The target is human SET domain-containing protein 9 (SETD9).

Target sequence: MPGRLLRGLWQRWRRYKYRFVPWIALNLSHNPRTLRYVPEESKDKVISDEDVLGTLLKVFQALFLNDFNKQSEILSMLPESVKSKYQDLLAVEHQGVKLLENRHQQQSTFKPEEILYKTLGFSVAQATSSLISAGKGVFVTKGLVPKGAVVSMYPGTVYQKYEPIFFQSIGNPFIFRCLDGVLIDGNDKGISKVVYRSCNGRDRLGPLKMSDSTWLTSEIHNPLAVGQYVNNCSNDRAANVCYQEFDVPAVFPIELKQYLPNIAYSYDKQSPLRCVVLVALRDINQGEELFSNYYTIVS

Starting binder: KVRITIEGSGVDLKAFLKILQIIDRAIQIADSLGGEVSMEMRISGKTFTVKITVEGLSEEDAERFAEQIRKIAEQLGVKVEVTIE

Folding the sequences together gives this model.
């Protein structure tokens, strides 16, 4: 077998010589071909956490209201403080249901990508990358992305520093490593998909989902949740986005959590949910592909 | 409802990869039958446990699924516990 390829695989195996295989991902921290990461030298966020939160709330609120007829069941199970925010819309919905029982199925009027465009002035989607052999990429499909805008989110199951990521880590190029050792597994296939769905089903409160699972499907409800397909920059393709870590604050509206494309592996409410957003480093025109400056895996 | 439990040690790559093969086949077969798959993985000392649950299968499909998984595990030399509830 080829010596250099076998040496690379053999070195990975020697890094797995801890007594328990579940620490495989924790021992790959210095292999740029197996992890995405934010360098420790990253000093400044491009935008504030308040700006990230404001953008997410604006988009998620718009997605929620676009589908409001389906949300009334969810709201009925929530505290009055939450329901009071939608009191007028709930009153209209009750009257509409009584008068127009046969028409409630026709009430969502816009696709999620149209809502994104109406809300932020641009839309993104995955498509075949402009890079030869890179597979999928992410493109600005409509509008102009201004410098400093939140363009995308990195989806996936979130593992705290000491949590096992073992079978999922083998041959998985979609593992994102945060500065503090938190991992996000953005793989939408195989074991990674099943684990995410299991966590989503575990955390569900009746009809209310505590995370978005549709990024695992062909019809995504949060159009930002495509960040795992953003390719790394190269000499020929300068970066136009960066990764930025964001902890979901305790004040995050519970009815909007259904659009967060992240879920904690542990059923543990003691740590905030980590998310990663992609932020534009410059204005990005319609038709451009996104390229990140922190991704170190050679495609 | 079919439940598969696999226990293993993390020190033998060949054994670990055989367990991975069983997990991948279980997901593939359950998906082809329209079953809903969930999974839980735990570490206890030097061992790990994988629990796979498949719901939404008919009794006939559940029995066929369970038998297929037992055969695959036997061929690979991996102990599995498969129960139908």
């Amino acid at each position: 077998m080829p010596g250099r390829l076998l040496r690379g695989l053999w070195q990975r195996w020697r890094r797995y010589k801890y007594r328990f295989v579940p620490w495989i991902a924790l021992n790959l921290s210095h292999n740029p071909r197996t992890l995405r990461y934010v360098p420790e030298e990253s000093k400044d966020k491009v935008i504030s956490d308040e700006d990230v939160l404001g953008t997410l709330l604006k988009v998620f609120q718009a997605l929620f209201l676009n589908d409001f007829n389906k949300q009334s069941e969810i709201l009925s199970m929530l505290p009055e403080s939450v329901k009071s925010k939608y009191q007028d819309l709930l009153a209209v919905e009750h009257q509409g249901v009584k008068l127009l029982e046969n028409r409630h199925q026709q009430q969502s009027t816009f696709k999620p990508e149209e809502i994104l465009y109406k809300t932020l002035g641009f839309s993104v989607a995955q498509a075949t990358s402009s890079l030869i052999s890179a597979g999928k990429g992410v493109f600005v499909t409509k509008g102009l992305v201004p410098k400093g805008a939140v363009v995308s989110m990195y989806p996936g199951t979130v593992y705290q520093k000491y949590e096992p990521i073992f079978f999922q880590s083998i041959g998985n190029p979609f593992i994102f490593r945060c500065l503090d050792g938190v991992l996000i597994d953005g793989n939408d296939k195989g074991i990674s998909k099943v684990v995410y769905r299991s966590c989503n089903g575990r955390d569900r409160l009746g009809p209310l989902k505590m995370s978005d699972s549709t990024w695992l499907t062909s019809e995504i409800h949060n159009p930002l949740a495509v960040g795992q397909y953003v390719n790394n920059c190269s000499n020929d393709r300068a970066a136009n986005v960066c990764y930025q870590e964001f902890d979901v604050p305790a004040v995050f509206p519970i009815e909007l959590k259904q659009y967060l494309p992240n879920i904690a592996y542990s059923y543990d409410k003691q740590s905030p949910l980590r998310c990663v957003v992609l932020v534009a480093l410059r204005d990005i025109n319609q038709g451009e592909e996104l390229f990140s400056n922190y991704y170190t895996i050679v495609s | 409802k079919v439940r598969i439990t696999i226990e293993g040690s993390g020190v033998d790559l060949k054994a670990f990869l055989k367990i991975l093969q069983i997990i991948d086949r279980a997901i593939q077969i359950a998906d082809s039958l329209g079953g809903e798959v969930s999974m839980e993985m735990r570490i206890s000392g030097k061992t790990f446990t994988v629990k796979i649950t498949v719901e939404g299968l008919s009794e006939e499909d559940a029995e066929r699924f369970a038998e297929q998984i037992r055969k695959i595990a036997e061929q690979l030399g991996v102990k599995v516990e498969v129960t139908i509830e």

All structures here, and all verdicts on whether a change helps, harms or preserves binding, come from computation rather than measurement.

Carrying D31L/S38W/M41V, the binder probably binds more weakly than its parent, the starting design. The mutant trades a charge on helix 1 for a hydrophobic side chain, while on strand 2 it enlarges position 38 and shortens position 41. Neither design can be placed reliably on the target, so contacts cannot explain the difference. The parent is kept.

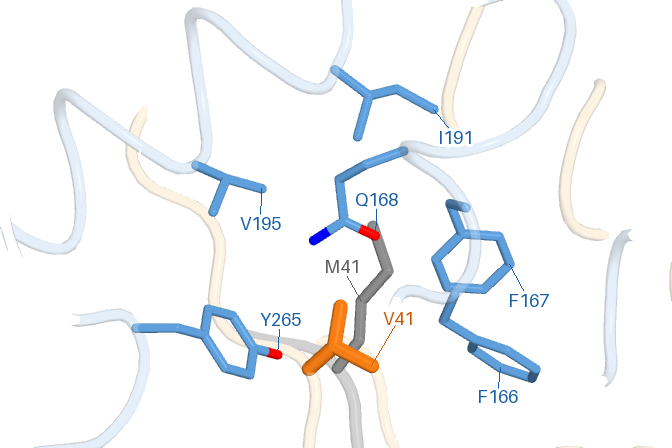
Binder change M41V, with the old side chain in gray, the new one in orange, and target residues including F167, Q168 and I191 in blue. Throughout, dashed lines are the polar contacts of just the one model drawn; a bond that most other predictions lack is treated as absent in the text.

L13M/D31K/V50I is predicted to make the binder bind worse than the parent. Two conservative hydrophobic swaps, on helix 1 and strand 3, accompany a charge reversal at position 31. Again there is no trustworthy model of the complex to interpret, and the starting design remains the parent.

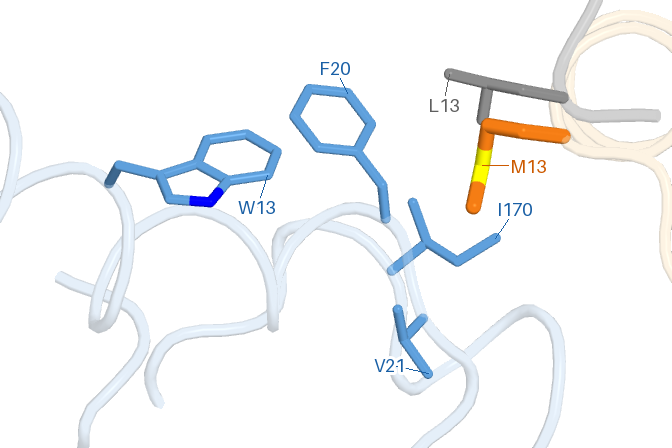
Binder change L13M, with target residues W13, F20, V21 and I170.

Judged against the parent, the D31E/M41L/I43Y mutant has a firmer predicted hold on the target. It also settles into a well-defined position. On helix 1, E31 reaches one carbon farther than aspartate and forms a salt bridge with target R197. On strand 2, L41 rests against target F167 and Q168 while its backbone hydrogen-bonds to target Y265, and Y43 lies against target P164 and F166. Leucine and tyrosine plausibly suit this ring-rich surface, but the credit belongs to the changes as a group. This mutant becomes the parent.

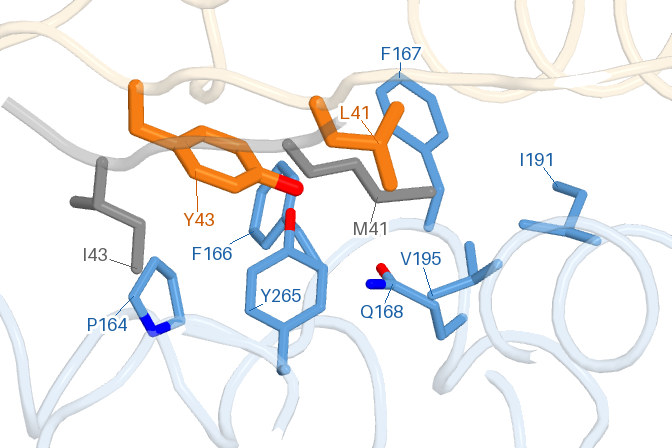
Binder changes M41L/I43Y, with target residues including P164, F166, F167, Q168 and Y265.

Against the new parent, M39F is predicted to give a poorer binder. M39, on strand 2, fits against target I191 and V194, and its backbone hydrogen-bonds to target S198. With phenylalanine there, the binder's placement becomes uncertain. Both side chains are hydrophobic, so the likely problem is shape: a broad, rigid ring may not fit where a flexible chain does. The change is dropped.

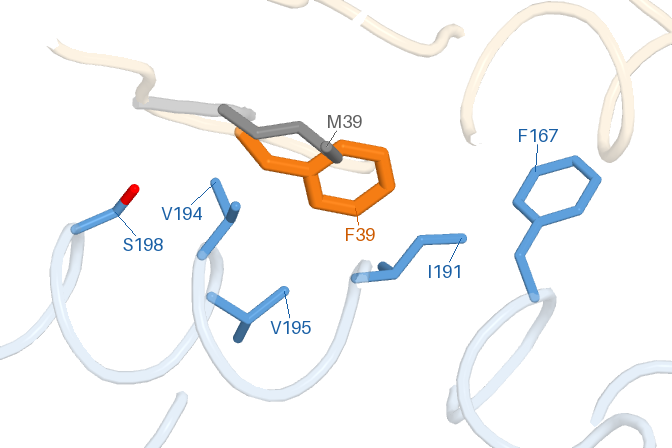
Binder change M39F, with target residues including I191, V194, V195 and S198.

Versus the parent, the E31L/L41M/Y43I mutant is probably much the weaker binder. Positions 41 and 43 return to their starting residues, and leucine at 31 cannot form a salt bridge with target R197. The parent's arrangement, with L41 and Y43 around target F166 and F167, gives way to a complex that cannot be modelled with confidence. This supports the value of E31, L41 and Y43 as a set without separating their roles, and all three stay.

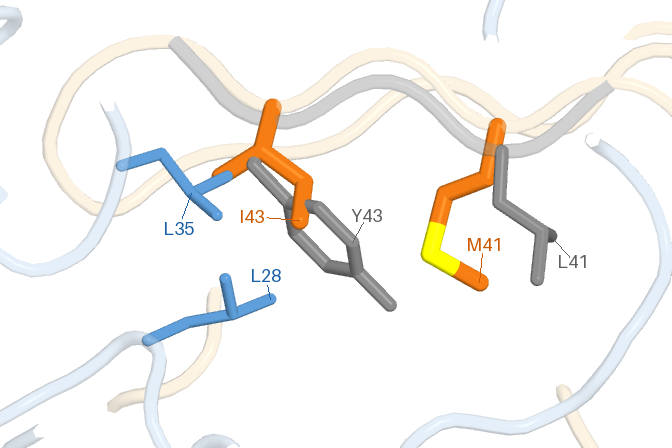
Binder changes L41M/Y43I, with the old binder overlaid on the new pose and target residues L28 and L35 drawn.

With L17V, predicted binding moves downward from the parent. L17, on helix 1, only grazes target I170, and the shorter valine just brushes target L26 instead. The binder shifts, bringing its F16 against target L26 and its Y43 against target Y18, with a hydrogen bond to that residue's backbone. These added contacts do not explain the decline, though leucine may help seat the helix more favorably. L17 is retained.

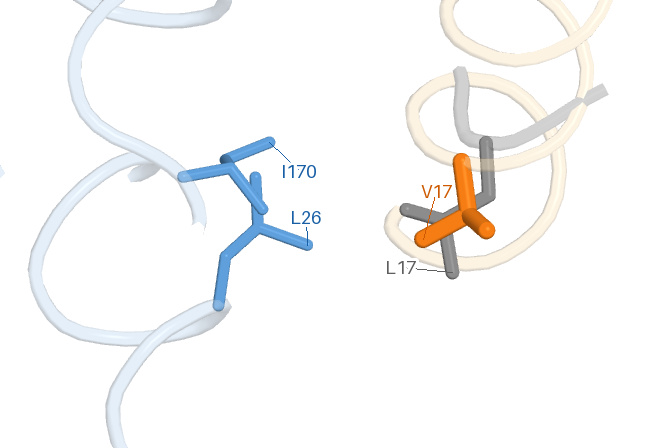
Binder change L17V, with target residues L26 and I170.

Carrying Y43A, the binder probably binds about as well as the parent. Alanine keeps the contact with target F166 but no longer reaches target P164. The binder also repositions: its F16 meets target P22 and L26, and its S38 settles against target S198. In exchange, binder L20 leaves target I170, binder M39 leaves target V194, and the E31 salt bridge breaks. Gains may offset losses, which suggests that neither the tyrosine ring nor the salt bridge is indispensable. With no clear advantage to alanine, Y43 stays.

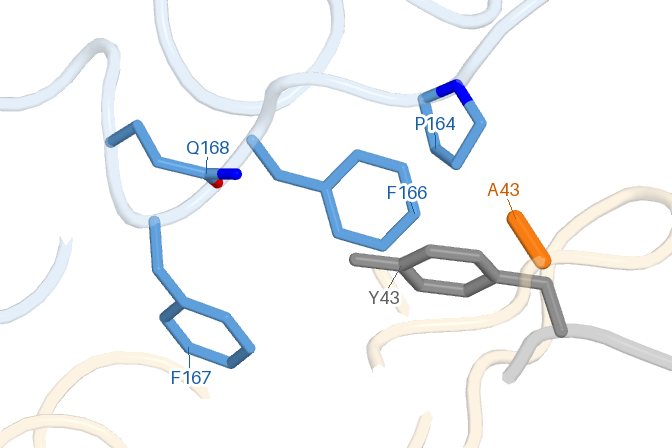
Binder change Y43A, with target residues P164, F166, F167 and Q168.

M39I is computed to make the binder bind better than the parent. Isoleucine preserves methionine's contacts with target I191 and V194 and the backbone hydrogen bond to target S198, and it also reaches target V195. Nearby, binder L41 now touches target I191. A compact, beta-branched side chain favors strand geometry and seems to fit this aliphatic face of the target helix more closely than methionine or phenylalanine. I39 is carried forward.

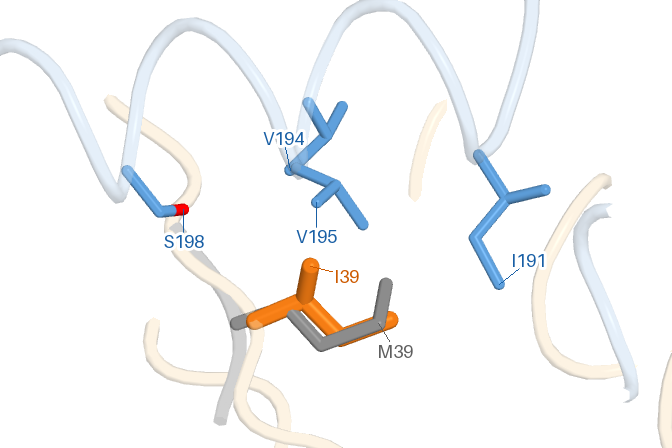
Binder change M39I, with target residues I191, V194, V195 and S198.

Judged against this parent, the R42V/G45L mutant's modelled hold is about the same. Position 42, on strand 2, makes no lasting contact as either arginine or valine. Loop residue G45 makes none either, whereas L45 lies against target R14 and Y18 and hydrogen-bonds to the latter through its backbone. Binder L20 gains contact with target F167, and binder Y43 hydrogen-bonds to target Q168 and the backbone of target F167. Why these additions bring no benefit is unclear, but a larger interface need not mean stronger predicted binding. Neither change is kept.

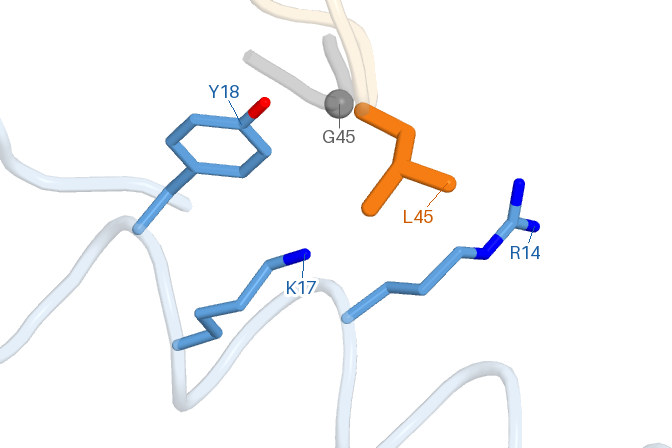
Binder change G45L, with target residues R14, K17 and Y18.

Against the parent, L20R/S38V is predicted to yield a far better binder. On helix 1, L20 simply leans on target I170. Arginine keeps that contact and adds hydrogen bonds to the backbone of target F167 and I170, a role suited to its hydrocarbon stem and hydrogen-donating tip. On strand 2, S38 skims target V194 and S198, and valine skims only S198. Binder L41 loses its contact with target I191. The new hydrogen bonds are a plausible source of the gain, but valine may also stabilize the strand, and neither change is tested alone. Both enter the parent.

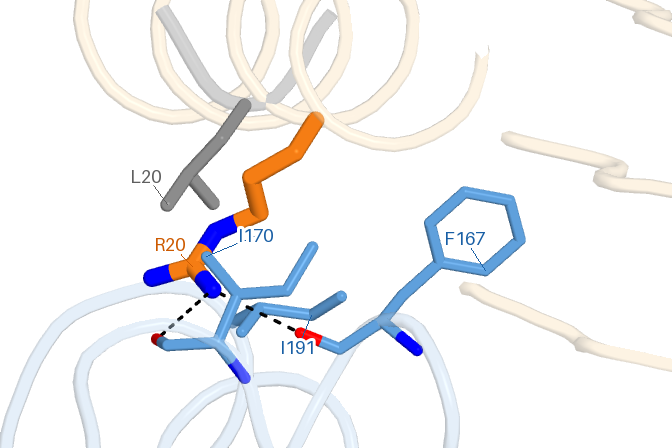
Binder change L20R, with target residues F167, I170 and I191.

Versus that parent, the I39N mutant is probably by far the weaker binder. Isoleucine covers target I191, V194 and V195, whereas with asparagine no dependable binding arrangement emerges. The two residues are similar in size, which points to polarity: burying an amide against these hydrocarbons would strip away its water without supplying new hydrogen-bond partners. I39 stays.

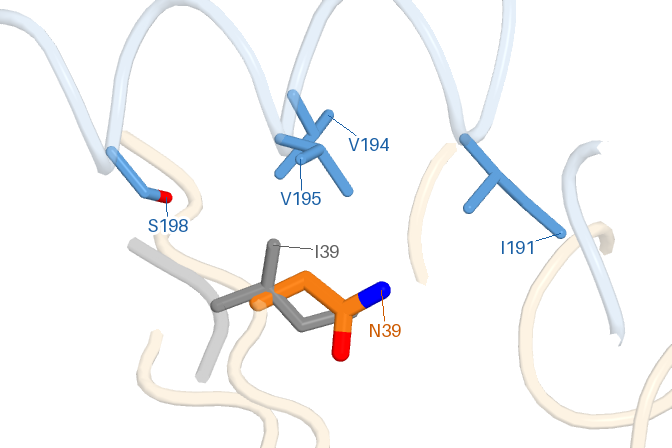
Binder change I39N, with target residues I191, V194, V195 and S198.

With I39K/L41M, predicted binding falls steeply from the parent. Lysine puts a charge where isoleucine meets the target's aliphatic patch, and methionine replaces the leucine lying on target F167 and Q168. The binder no longer has a convincing position on the target. The cost of burying a charge would agree with the asparagine result, although L41M may contribute too. The parent is unchanged.

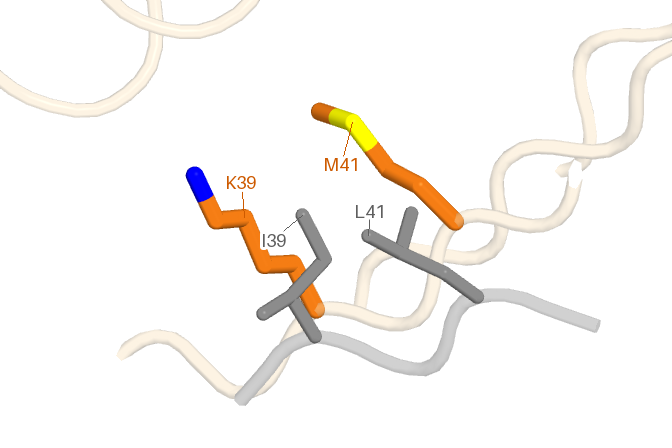
Binder changes I39K/L41M, with the old binder overlaid on the new pose and no target residue near enough to draw.

Carrying I27W/V38Y, the binder probably binds far more weakly than the parent. I27, on helix 1, touches target I191 and V194, but tryptophan keeps only V194. Y38 presses on target S198, which valine merely brushes. Elsewhere, binder L13, F16 and Y43 pick up target Y16, F20 and I165, respectively, while binder R20 stops resting on target I170. The bulky rings may together disturb a close fit in ways that the new contacts cannot repay. Both changes are discarded.

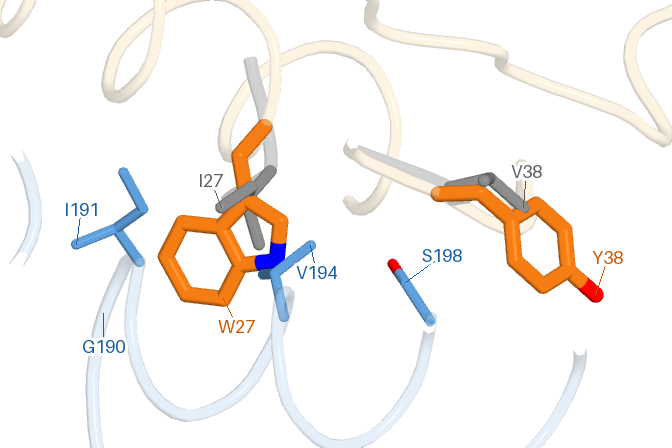
Binder changes I27W/V38Y, with target residues G190, I191, V194 and S198.

E40W/L41Y is expected to make the binder bind much worse than the parent. E40, on strand 2, hardly reaches target Y265, while tryptophan spreads over target S198, C199 and R202. Y41 keeps the backbone hydrogen bond to target Y265, but exchanges leucine's packing on target F167 and Q168 for contact with F166 and a hydrogen bond to Q168. Binder L13 and F16 gain target W23, and F16 also meets target I170. However, binder R20 loses its packing on target I170, and binder I39 loses target I191 and V195. Added bulk again seems to come at the expense of central contacts, and the parent stands.

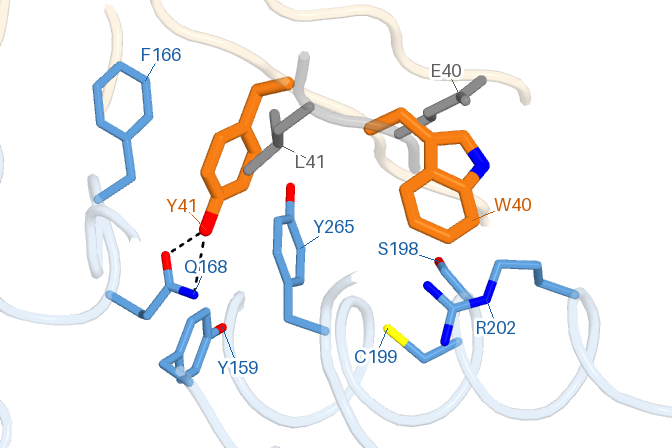
Binder changes E40W/L41Y, with target residues including F166, Q168, S198, C199, R202 and Y265.

The best design overall carries L20R/D31E/S38V/M39I/M41L/I43Y. It is predicted to bind far better than the starting design, and its interface is modelled with confidence.

Final binder: KVRITIEGSGVDLKAFLKIRQIIDRAIQIAESLGGEVVIELRYSGKTFTVKITVEGLSEEDAERFAEQIRKIAEQLGVKVEVTIE

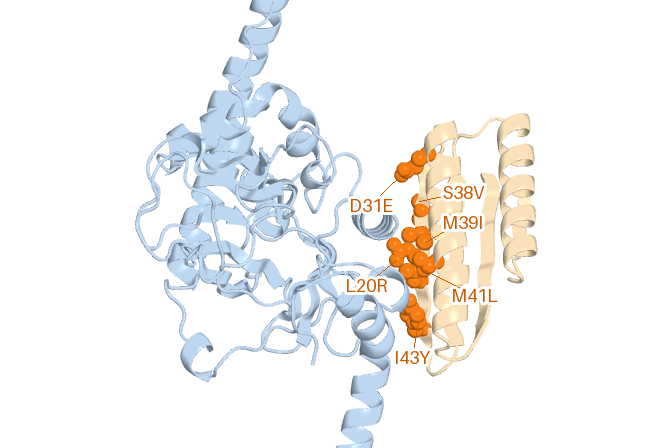
The whole final complex, with the target in pale blue, the binder in pale orange, and side chains that differ from the start as orange spheres.

The predictions favor a binder that covers two neighboring hydrophobic patches on SETD9 with closely fitting side chains. The target's aliphatic patch, I191, V194 and V195, is met by binder I23, I27, V37 and I39. Position 39 gives the clearest lesson: isoleucine is preferred to methionine, phenylalanine does worse, and asparagine much worse. The target's aromatic patch, F166 and F167, is met by binder F16, I19, I23, L41, Y43, F48 and V50. Leucine is the best-supported choice at 41, although it is never varied alone, while 43 tolerates alanine.

Around this core, the predictions favor leucine over valine at binder position 17, which joins L13 against target L26. They favor arginine at 20, bonding to the target backbone at F167 and I170, in combination with valine at 38. Glutamate at 31 complements target R197, though its individual worth is uncertain. The things to avoid are polar, charged or aromatic side chains at 39, and paired large aromatics at 27 and 38 or at 40 and 41, which add peripheral contacts while giving up central ones.